# Shaping a nanobody against a biotin carboxyl carrier protein

The surface this nanobody covers is a patch of strands and loops, with hydrophobic side chains lying beside a run of acidic ones. It belongs to our target, the biotin carboxyl carrier protein of acetyl-CoA carboxylase from Saccharopolyspora. However plausible they look, all structures and binding effects here are computed, not measured.

Target sequence: MSTVEAHVPGVFYRRPSPDAAPFIEAGSVVEAGQTIALIEIMKTFNEVKADKSCRVSKILLDDGDEVDVGQTMFEVDEP

Starting nanobody: QVQLQESGGGLVQAGGSLRLSCAASERSSNISSMGWFRQAPGREREFLAQISWKRGSTYYAESVKDRTTISRDNAKNTVYLEMNNLNADDTGIYFCAALVRPPDDPRRYDLYWGQGTQVTVSS

Folding the sequences together gives this model.
């Protein structure tokens, strides 16, 4: 089990827009470079990308939650 | 609705420092963060720094992070920007911004702007 932590502070979003489906769900297998969340900094949206292939086992935040540097956003394991 | 008032702009010598402040009119816990932007003549508005209101965590644009400090005084509802080693490229209008969570939608944030304060760097 590994984690994905925020490296910038801001507002967390699971989806690219309010009307869209989430980027991923718990259980999703993702590839390196795949966008899995957004962090908004002053209305500029920054992509959170997987750095390697992994399975997302838990999603710890929801749309509109504030996130700080070092805070765990996802738990991941091997695909 | 939050109103923001910047102060501290003016004429600064090259190699000097700017020290700006921005007071928010509303003493409300619905401010998520405050920050600073600037707009040089003929350029788009550029993000400089953000501070989270509750925890005090800071984030800086890479181009200025080595000479810039953002800080806050929650009791005064005020955010500050200090930038050192100024040069002509730092001339512009500096804007305070506040990211606010409106009470009617906890997942939506609105960005409010101050009027801006001019900083001019002379040689």
């Amino acid at each position: 089990m590994s984690t994905v932590e925020a490296h910038v502070p801001g507002v967390f979003y699971r989806r690219p827009s309010p009307d869209a489906a989430p980027f991923i769900e718990a259980g999703s297998v993702v590839e390196a470079g795949q966008t899995i969340a957004l962090i908004e900094i002053m209305k500029t949206f920054n992509e959170v990308k997987a750095d390697k292939s992994c399975r997302v086992s838990k999603i710890l935040l929801d749309d509109g939650d504030e996130v700080d540097v070092g805070q765990t956003m996802f738990e991941v394991d091997e695909p | 609705q939050v109103q923001l008032q910047e102060s501290g702009g003016g004429l600064v010598q090259a190699g000097g420092s700017l020290r700006l402040s921005c007071a928010a009119s509303e003493r409300s816990s619905n401010i998520s963060s405050m920050g600073w932007f600037r707009q040089a003549p003929g350029r788009e508005r550029e993000f400089l720094a953000q501070i989270s209101w509750k925890r005090g965590s800071t984030y800086y644009a890479e181009s200025v992070k080595d000479r810039t400090t953002i800080s806050r005084d929650n009791a005064k509802n005020t955010v500050y920007l200090e930038m050192n080693n100024l040069n002509a490229d730092d001339t512009g209008i500096y804007f305070c911004a506040a990211l606010v969570r409106p009470p009617d939608d906890p997942r939506r944030y609105d960005l409010y702007w101050g009027q801006g304060t001019q900083v001019t760097v002379s040689s």

Numbering is sequential along each chain, not by an antibody scheme, and every mutation is in the binder. At the start, binder F37, F47, Q50 and L111 gather around target I41, M42 and K43. CDR2 also reaches target D68, while CDR3 lies over target V11, D63 and G64.

## 1. S32I

Q: What happens when S32I puts a branched hydrocarbon in CDR1?

A: Predicted affinity falls. Binder S32 hydrogen-bonds to target E66, whereas isoleucine can only rest against it. Depriving a carboxylate of its polar partner is the likely cost. The starting design remains the current lead.

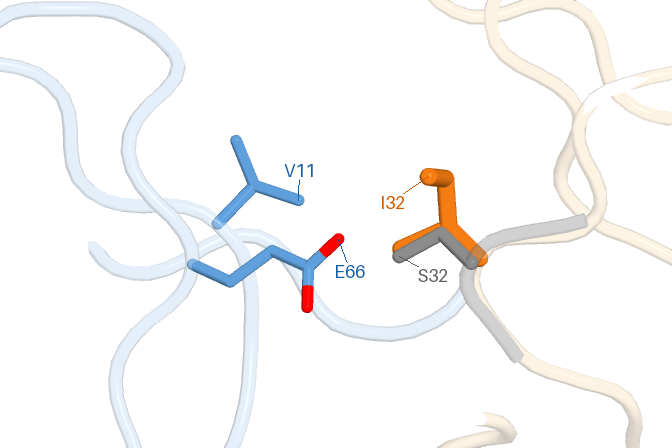
S32I beside target V11 and E66, with the old side chain gray, the new one orange and target residues blue. Dashes in these pictures mark polar contacts in a single prediction; some don't hold up in repeat predictions, and the text doesn't count them.

## 2. T58V, L99Y, Y109D

Q: How does the binder fare with T58V, L99Y and Y109D together?

A: It is expected to be a far weaker binder, and the mutations are dropped. Binder T58 and L99 only graze the target, but Y109 lies against target V11 and G64 and makes backbone-mediated hydrogen bonds with K43 and G64. The variant cannot be placed reliably. Aspartate may suit this acidic neighborhood poorly, though any of the mutations could be responsible.

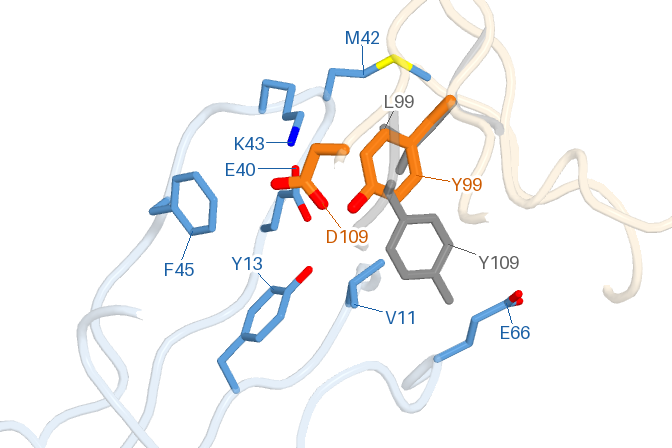
Y109D and L99Y laid onto the earlier pose, near target V11, E40, M42 and K43.

## 3. S57R, Y59I, L99F

Q: What about S57R and Y59I in CDR2, with L99F in CDR3?

A: The combination is predicted to weaken binding greatly, so the starting design stays. There, binder S57 hydrogen-bonds to target D68, and Y59 covers target V8, P9 and I41. Isoleucine might cover that patch less well, but with no dependable model of this complex, that remains a guess.

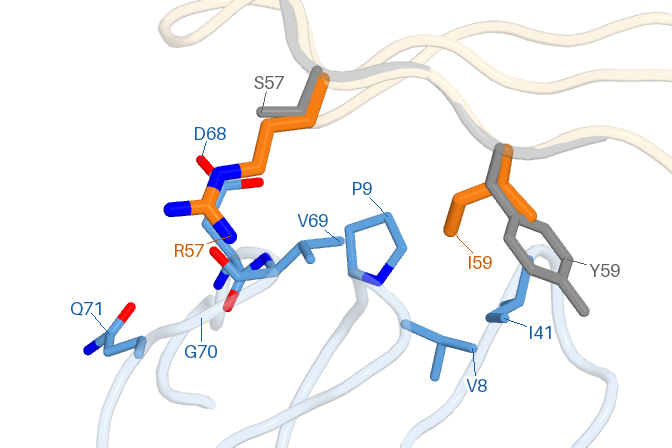
Y59I and S57R overlaid on the earlier pose, with target V8, P9, I41 and D68.

## 4. S57W, P106K, Y109R

Q: Which way do S57W, P106K and Y109R move the prediction?

A: Predicted affinity rises, and this variant becomes the current lead. Binder W57 retains a hydrogen bond to target D68 and adds packing against it. Binder R109 preserves the hydrogen bonds with target K43 and G64 and the contact with V11, while binder K106 only brushes target D63 and G64.

Elsewhere, binder L99 settles against target E40, and binder R101 loses its hydrogen bond to target G64. A broader ring and more positive charge near an acidic surface may both help, but their contributions cannot be separated.

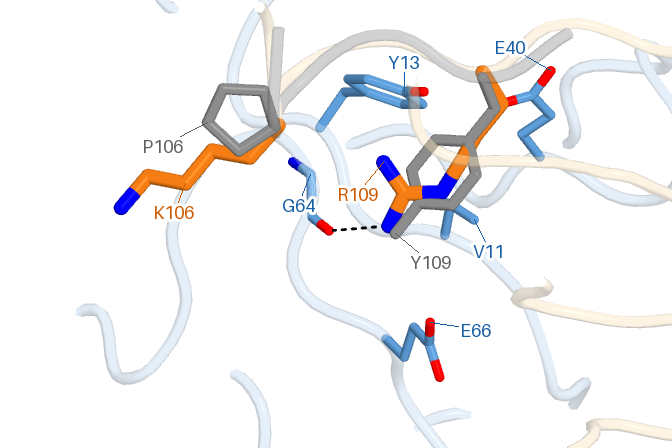
Y109R and P106K with target V11, Y13, E40, G64 and E66.

## 5. S32D, G35R, R108P

Q: What follows from adding S32D, G35R and R108P?

A: They are computed to be highly unfavorable and are discarded. No trustworthy binding arrangement emerges. Aspartate at binder position 32 could repel target E66, the serine's hydrogen-bond partner. Binder G35 sits at the edge of target M42, where arginine may not fit, and replacing R108, which skims target Y13, with proline could distort CDR3.

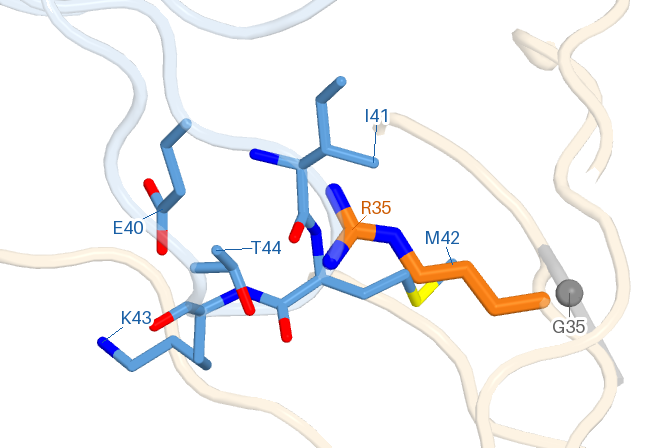
G35R placed on the earlier pose, beside target E40, I41, M42 and K43.

## 6. Y59W, D110E

Q: Y59W enlarges a ring and D110E lengthens an acid. What is the effect?

A: The pair is predicted to stabilize the complex, and both join the current lead. Binder W59 keeps the tyrosine's contacts with target V8, P9 and I41 and extends to V69. Binder R107 also gains a salt bridge to target D63 and packing against target R15.

Neither acid at binder position 110 holds a lasting target contact. Wider hydrophobic coverage is thus an appealing explanation, although D110E could act indirectly by shaping CDR3.

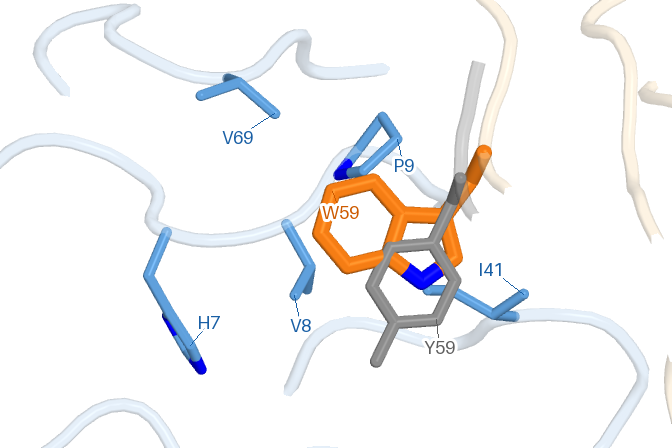
Y59W among target H7, V8, P9, I41 and V69.

## 7. W57S, K106P, R108E

Q: Suppose W57S and K106P restore the starting residues, while R108E reverses a charge?

A: Predicted affinity falls sharply, and the current lead is kept. In that lead, binder W57 now spans target E66, V67 and D68, binder K106 forms a salt bridge with target D62, and binder R108 leans on target P18.

Serine keeps only the D68 hydrogen bond, proline loses the salt bridge, and glutamate scarcely reaches P18. Binder L99 and R107 also lose contacts. Binder R55 picks up target D68 and Q71, apparently without making up the difference.

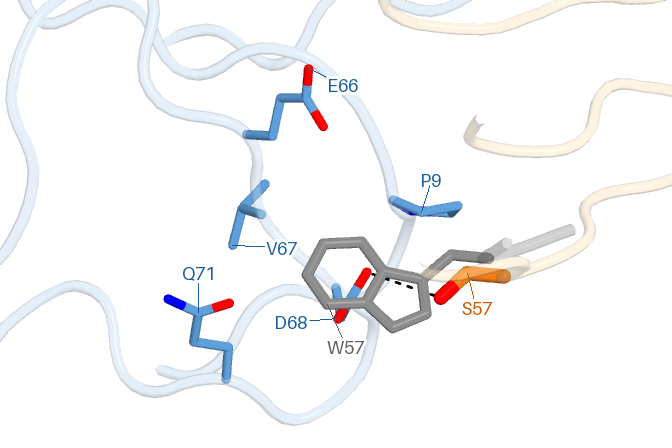
W57S with target P9, E66, V67, D68 and Q71.

## 8. K106Y

Q: What does K106Y do by itself?

A: It is predicted to weaken binding, so lysine stays. Tyrosine lies against target D63 but gives up the salt bridge to target D62, and binder R107 loses its packing on target R15. This suggests that a positive charge serves these neighboring aspartates better than a ring does.

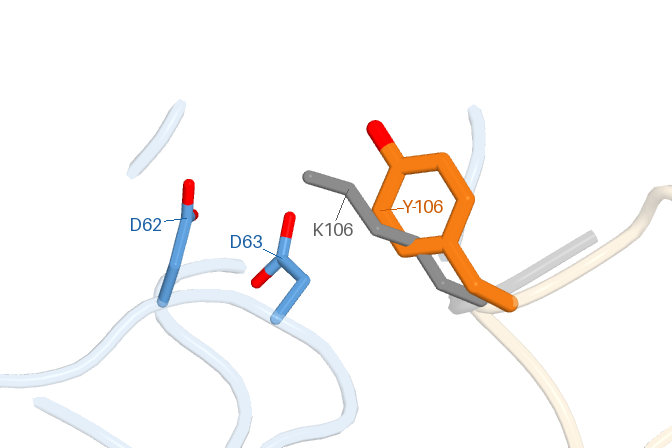
K106Y next to target D62 and D63.

## 9. W59L, K106M

Q: How do the aliphatic replacements W59L and K106M compare with the current lead?

A: They are predicted to destabilize the complex substantially and are not kept. Of target V8, P9, I41 and V69, leucine reaches only I41, and methionine cannot form the salt bridge to target D62. Binder F47 also comes away from target I41 and M42, and binder Q50 from I41.

New polar contacts appear, from binder S32 and R101 to target E66 and from binder R55 to target D68, but they seem a poor exchange.

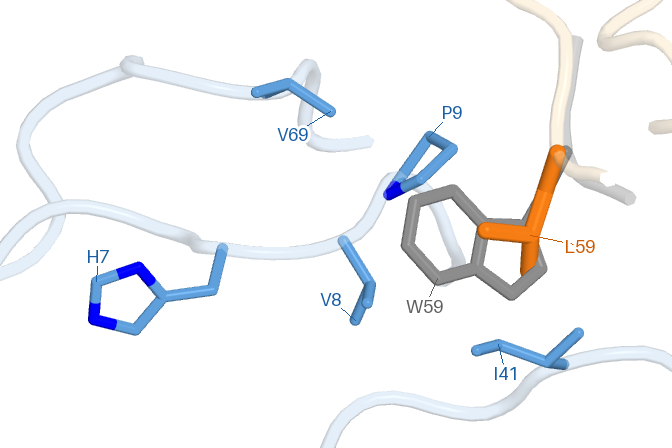
W59L facing target H7, V8, P9, I41 and V69.

## 10. R109F, L111V

Q: What should we expect from R109F with L111V?

A: This variant is expected to be a much weaker binder, leaving the current lead in place. Binder R109 lies along target V11 and E40 and hydrogen-bonds with K43 and G64, while binder L111 meets target M42 and K43. Phenylalanine removes a charge near E40 and valine has less reach. Either could matter, but the variant's placement is too uncertain to tell.

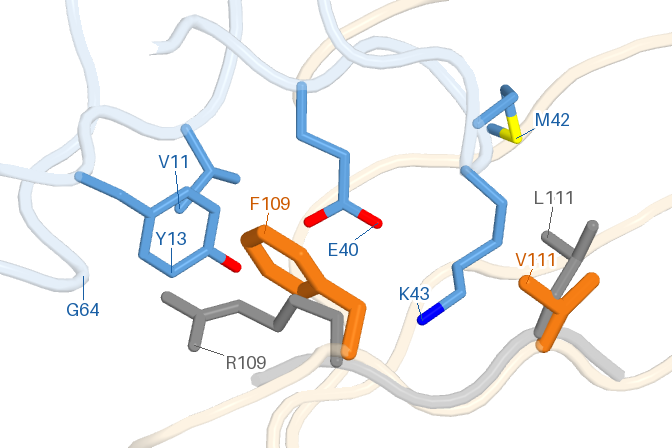
R109F and L111V superimposed on the earlier pose, with target V11, E40, M42 and K43.

## 11. G35P, W57R, R107Q

Q: G35P, W57R and R107Q alter each CDR. With what result?

A: Predicted affinity falls steeply, and none is carried forward. Binder G35 is barely in reach of target M42, but W57 covers target E66 through D68. Binder R107 forms a salt bridge with target D63 and hydrogen-bonds to the backbone of target P18, despite the like charge of target R15 nearby. Losing those interactions, or straining the backbone with proline, could explain why no convincing complex emerges.

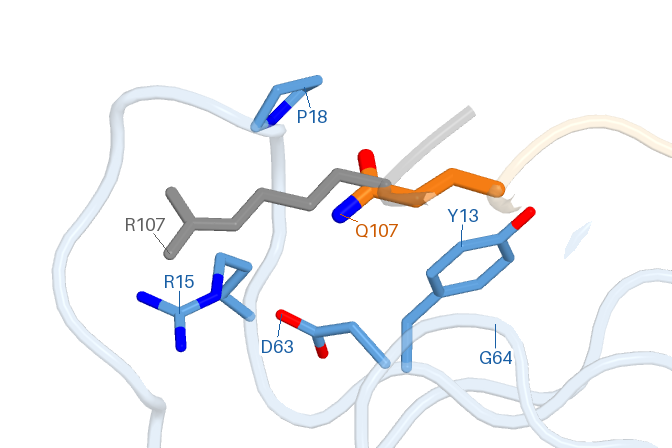
R107Q with target Y13, R15, P18, D63 and G64.

## 12. R107G, R108K

Q: What if the adjacent arginines change through R107G and R108K?

A: The change is computed to be strongly unfavorable, so both arginines remain. Lysine conserves the charge of binder R108, which rests on target P18. Glycine, however, removes the side chain that reaches target R15, P18 and D63. That looks the likelier cause, though it is not tested alone and the variant's binding mode is unresolved.

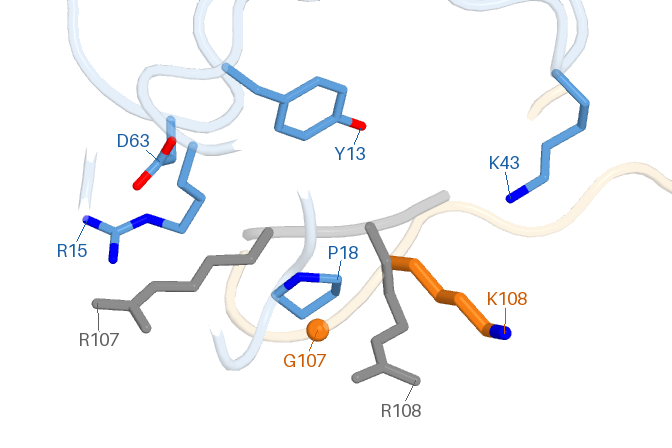
R107G and R108K laid over the earlier pose, near target Y13, R15, P18 and D63.

## 13. S33A, G35W

Q: How does the complex respond to S33A and G35W?

A: These mutations are predicted to destabilize it severely and are set aside. Binder S33 and G35 make only glancing contact with target M42, and the variant has no reliable pose, so contacts explain little. Every variant replacing G35 has fared badly, hinting that the nanobody needs glycine there, but each carries other mutations too.

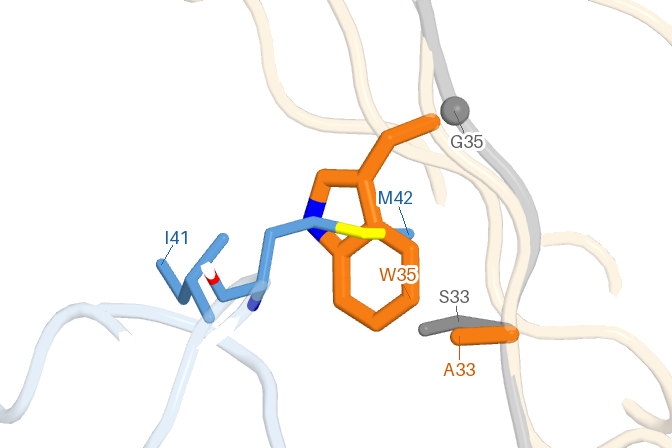
G35W and S33A mapped onto the earlier pose, beside target I41 and M42.

## 14. Q50W, T58K, R108W

Q: Where do Q50W, T58K and R108W take the design?

A: They are predicted to weaken binding by a wide margin, and the current lead stands. Binder Q50 fits against target I41 and M42, while binder T58 grazes target P9 and binder R108 contacts target P18. Tryptophan might overcrowd the cluster around M42, but there is no credible structure of the variant to check this against.

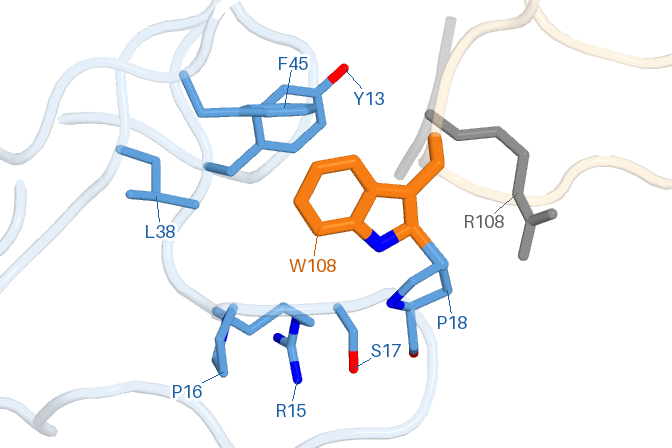
R108W near target Y13, R15, P18 and F45.

## 15. R55Y

Q: R55Y trades a positive charge for an aromatic ring. How does that play out?

A: The trade is computed to be favorable, and Y55 enters the current lead. Although binder R55 pairs with target D68 in the starting design, it has no stable partner by this stage. Tyrosine lies against target E66, and binder S52 gains a hydrogen bond to the same glutamate. A seated ring seems to offer more than an unpaired charge, even on an acidic surface.

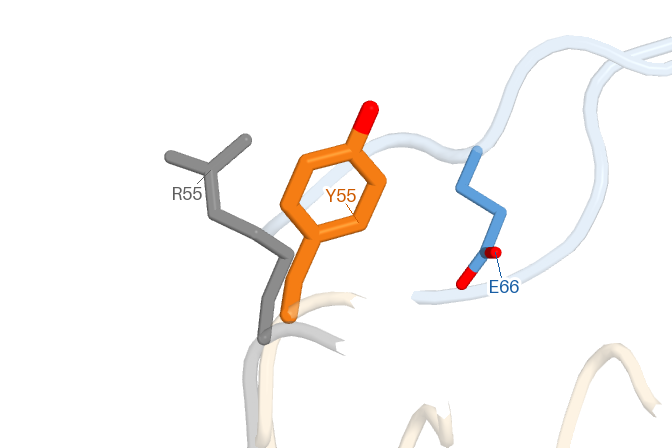
R55Y beside target E66.

## 16. Y55R, L111P

Q: What happens when Y55R brings arginine back alongside L111P?

A: Predicted affinity falls a long way, and neither mutation is kept. The ring against target E66 and the leucine against target M42 and K43 are both removed, and the binder can no longer be positioned with confidence. This variant differs from the previous lead only by L111P, which points to proline as the cause of the lost pose, perhaps through reduced packing or backbone strain.

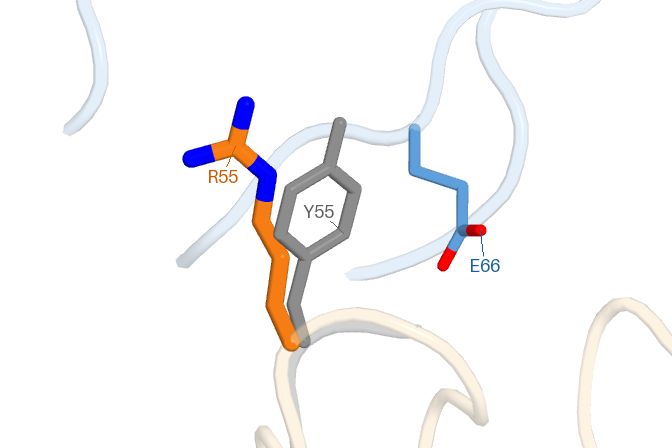
Y55R set onto the earlier pose, with target E66.

## The resulting design

The best design is variant 15, which carries R55Y, S57W, Y59W, P106K, Y109R and D110E. It is expected to be a far stronger binder than the start, and its interface is modelled with confidence.

Final sequence: QVQLQESGGGLVQAGGSLRLSCAASERSSNISSMGWFRQAPGREREFLAQISWKYGWTWYAESVKDRTTISRDNAKNTVYLEMNNLNADDTGIYFCAALVRPPDDKRRRELYWGQGTQVTVSS

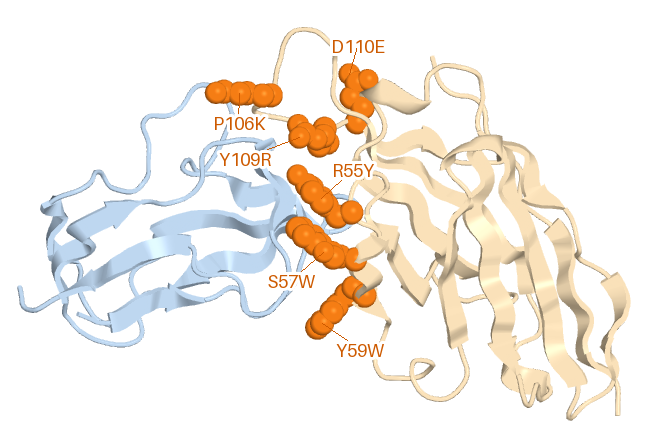
The whole final complex, with the target pale blue, the binder pale orange and side chains that differ from the start as orange spheres.

## What this target wants from a binder

The predictions favor broad aromatic side chains in CDR2: W59 over target V8, P9, I41 and V69, W57 along target E66 through D68, and Y55 against target E66, which also accepts a hydrogen bond from binder S52. Around target E40 through K43, they favor keeping the largely hydrophobic cluster of binder F37, F47, Q50, L99 and L111.

In CDR3, they favor long, positive side chains with specific partners: K106 at target D62, R107 at target D63 and P18, and R109 across target V11 and E40.

The clearest things to avoid are isoleucine at binder position 32, tyrosine at 106 and proline at 111. With less certainty, because the mutations come in groups, the predictions also disfavor shrinking W57 or W59, replacing G35, enlarging Q50 and removing positive charge from binder positions 107 to 109.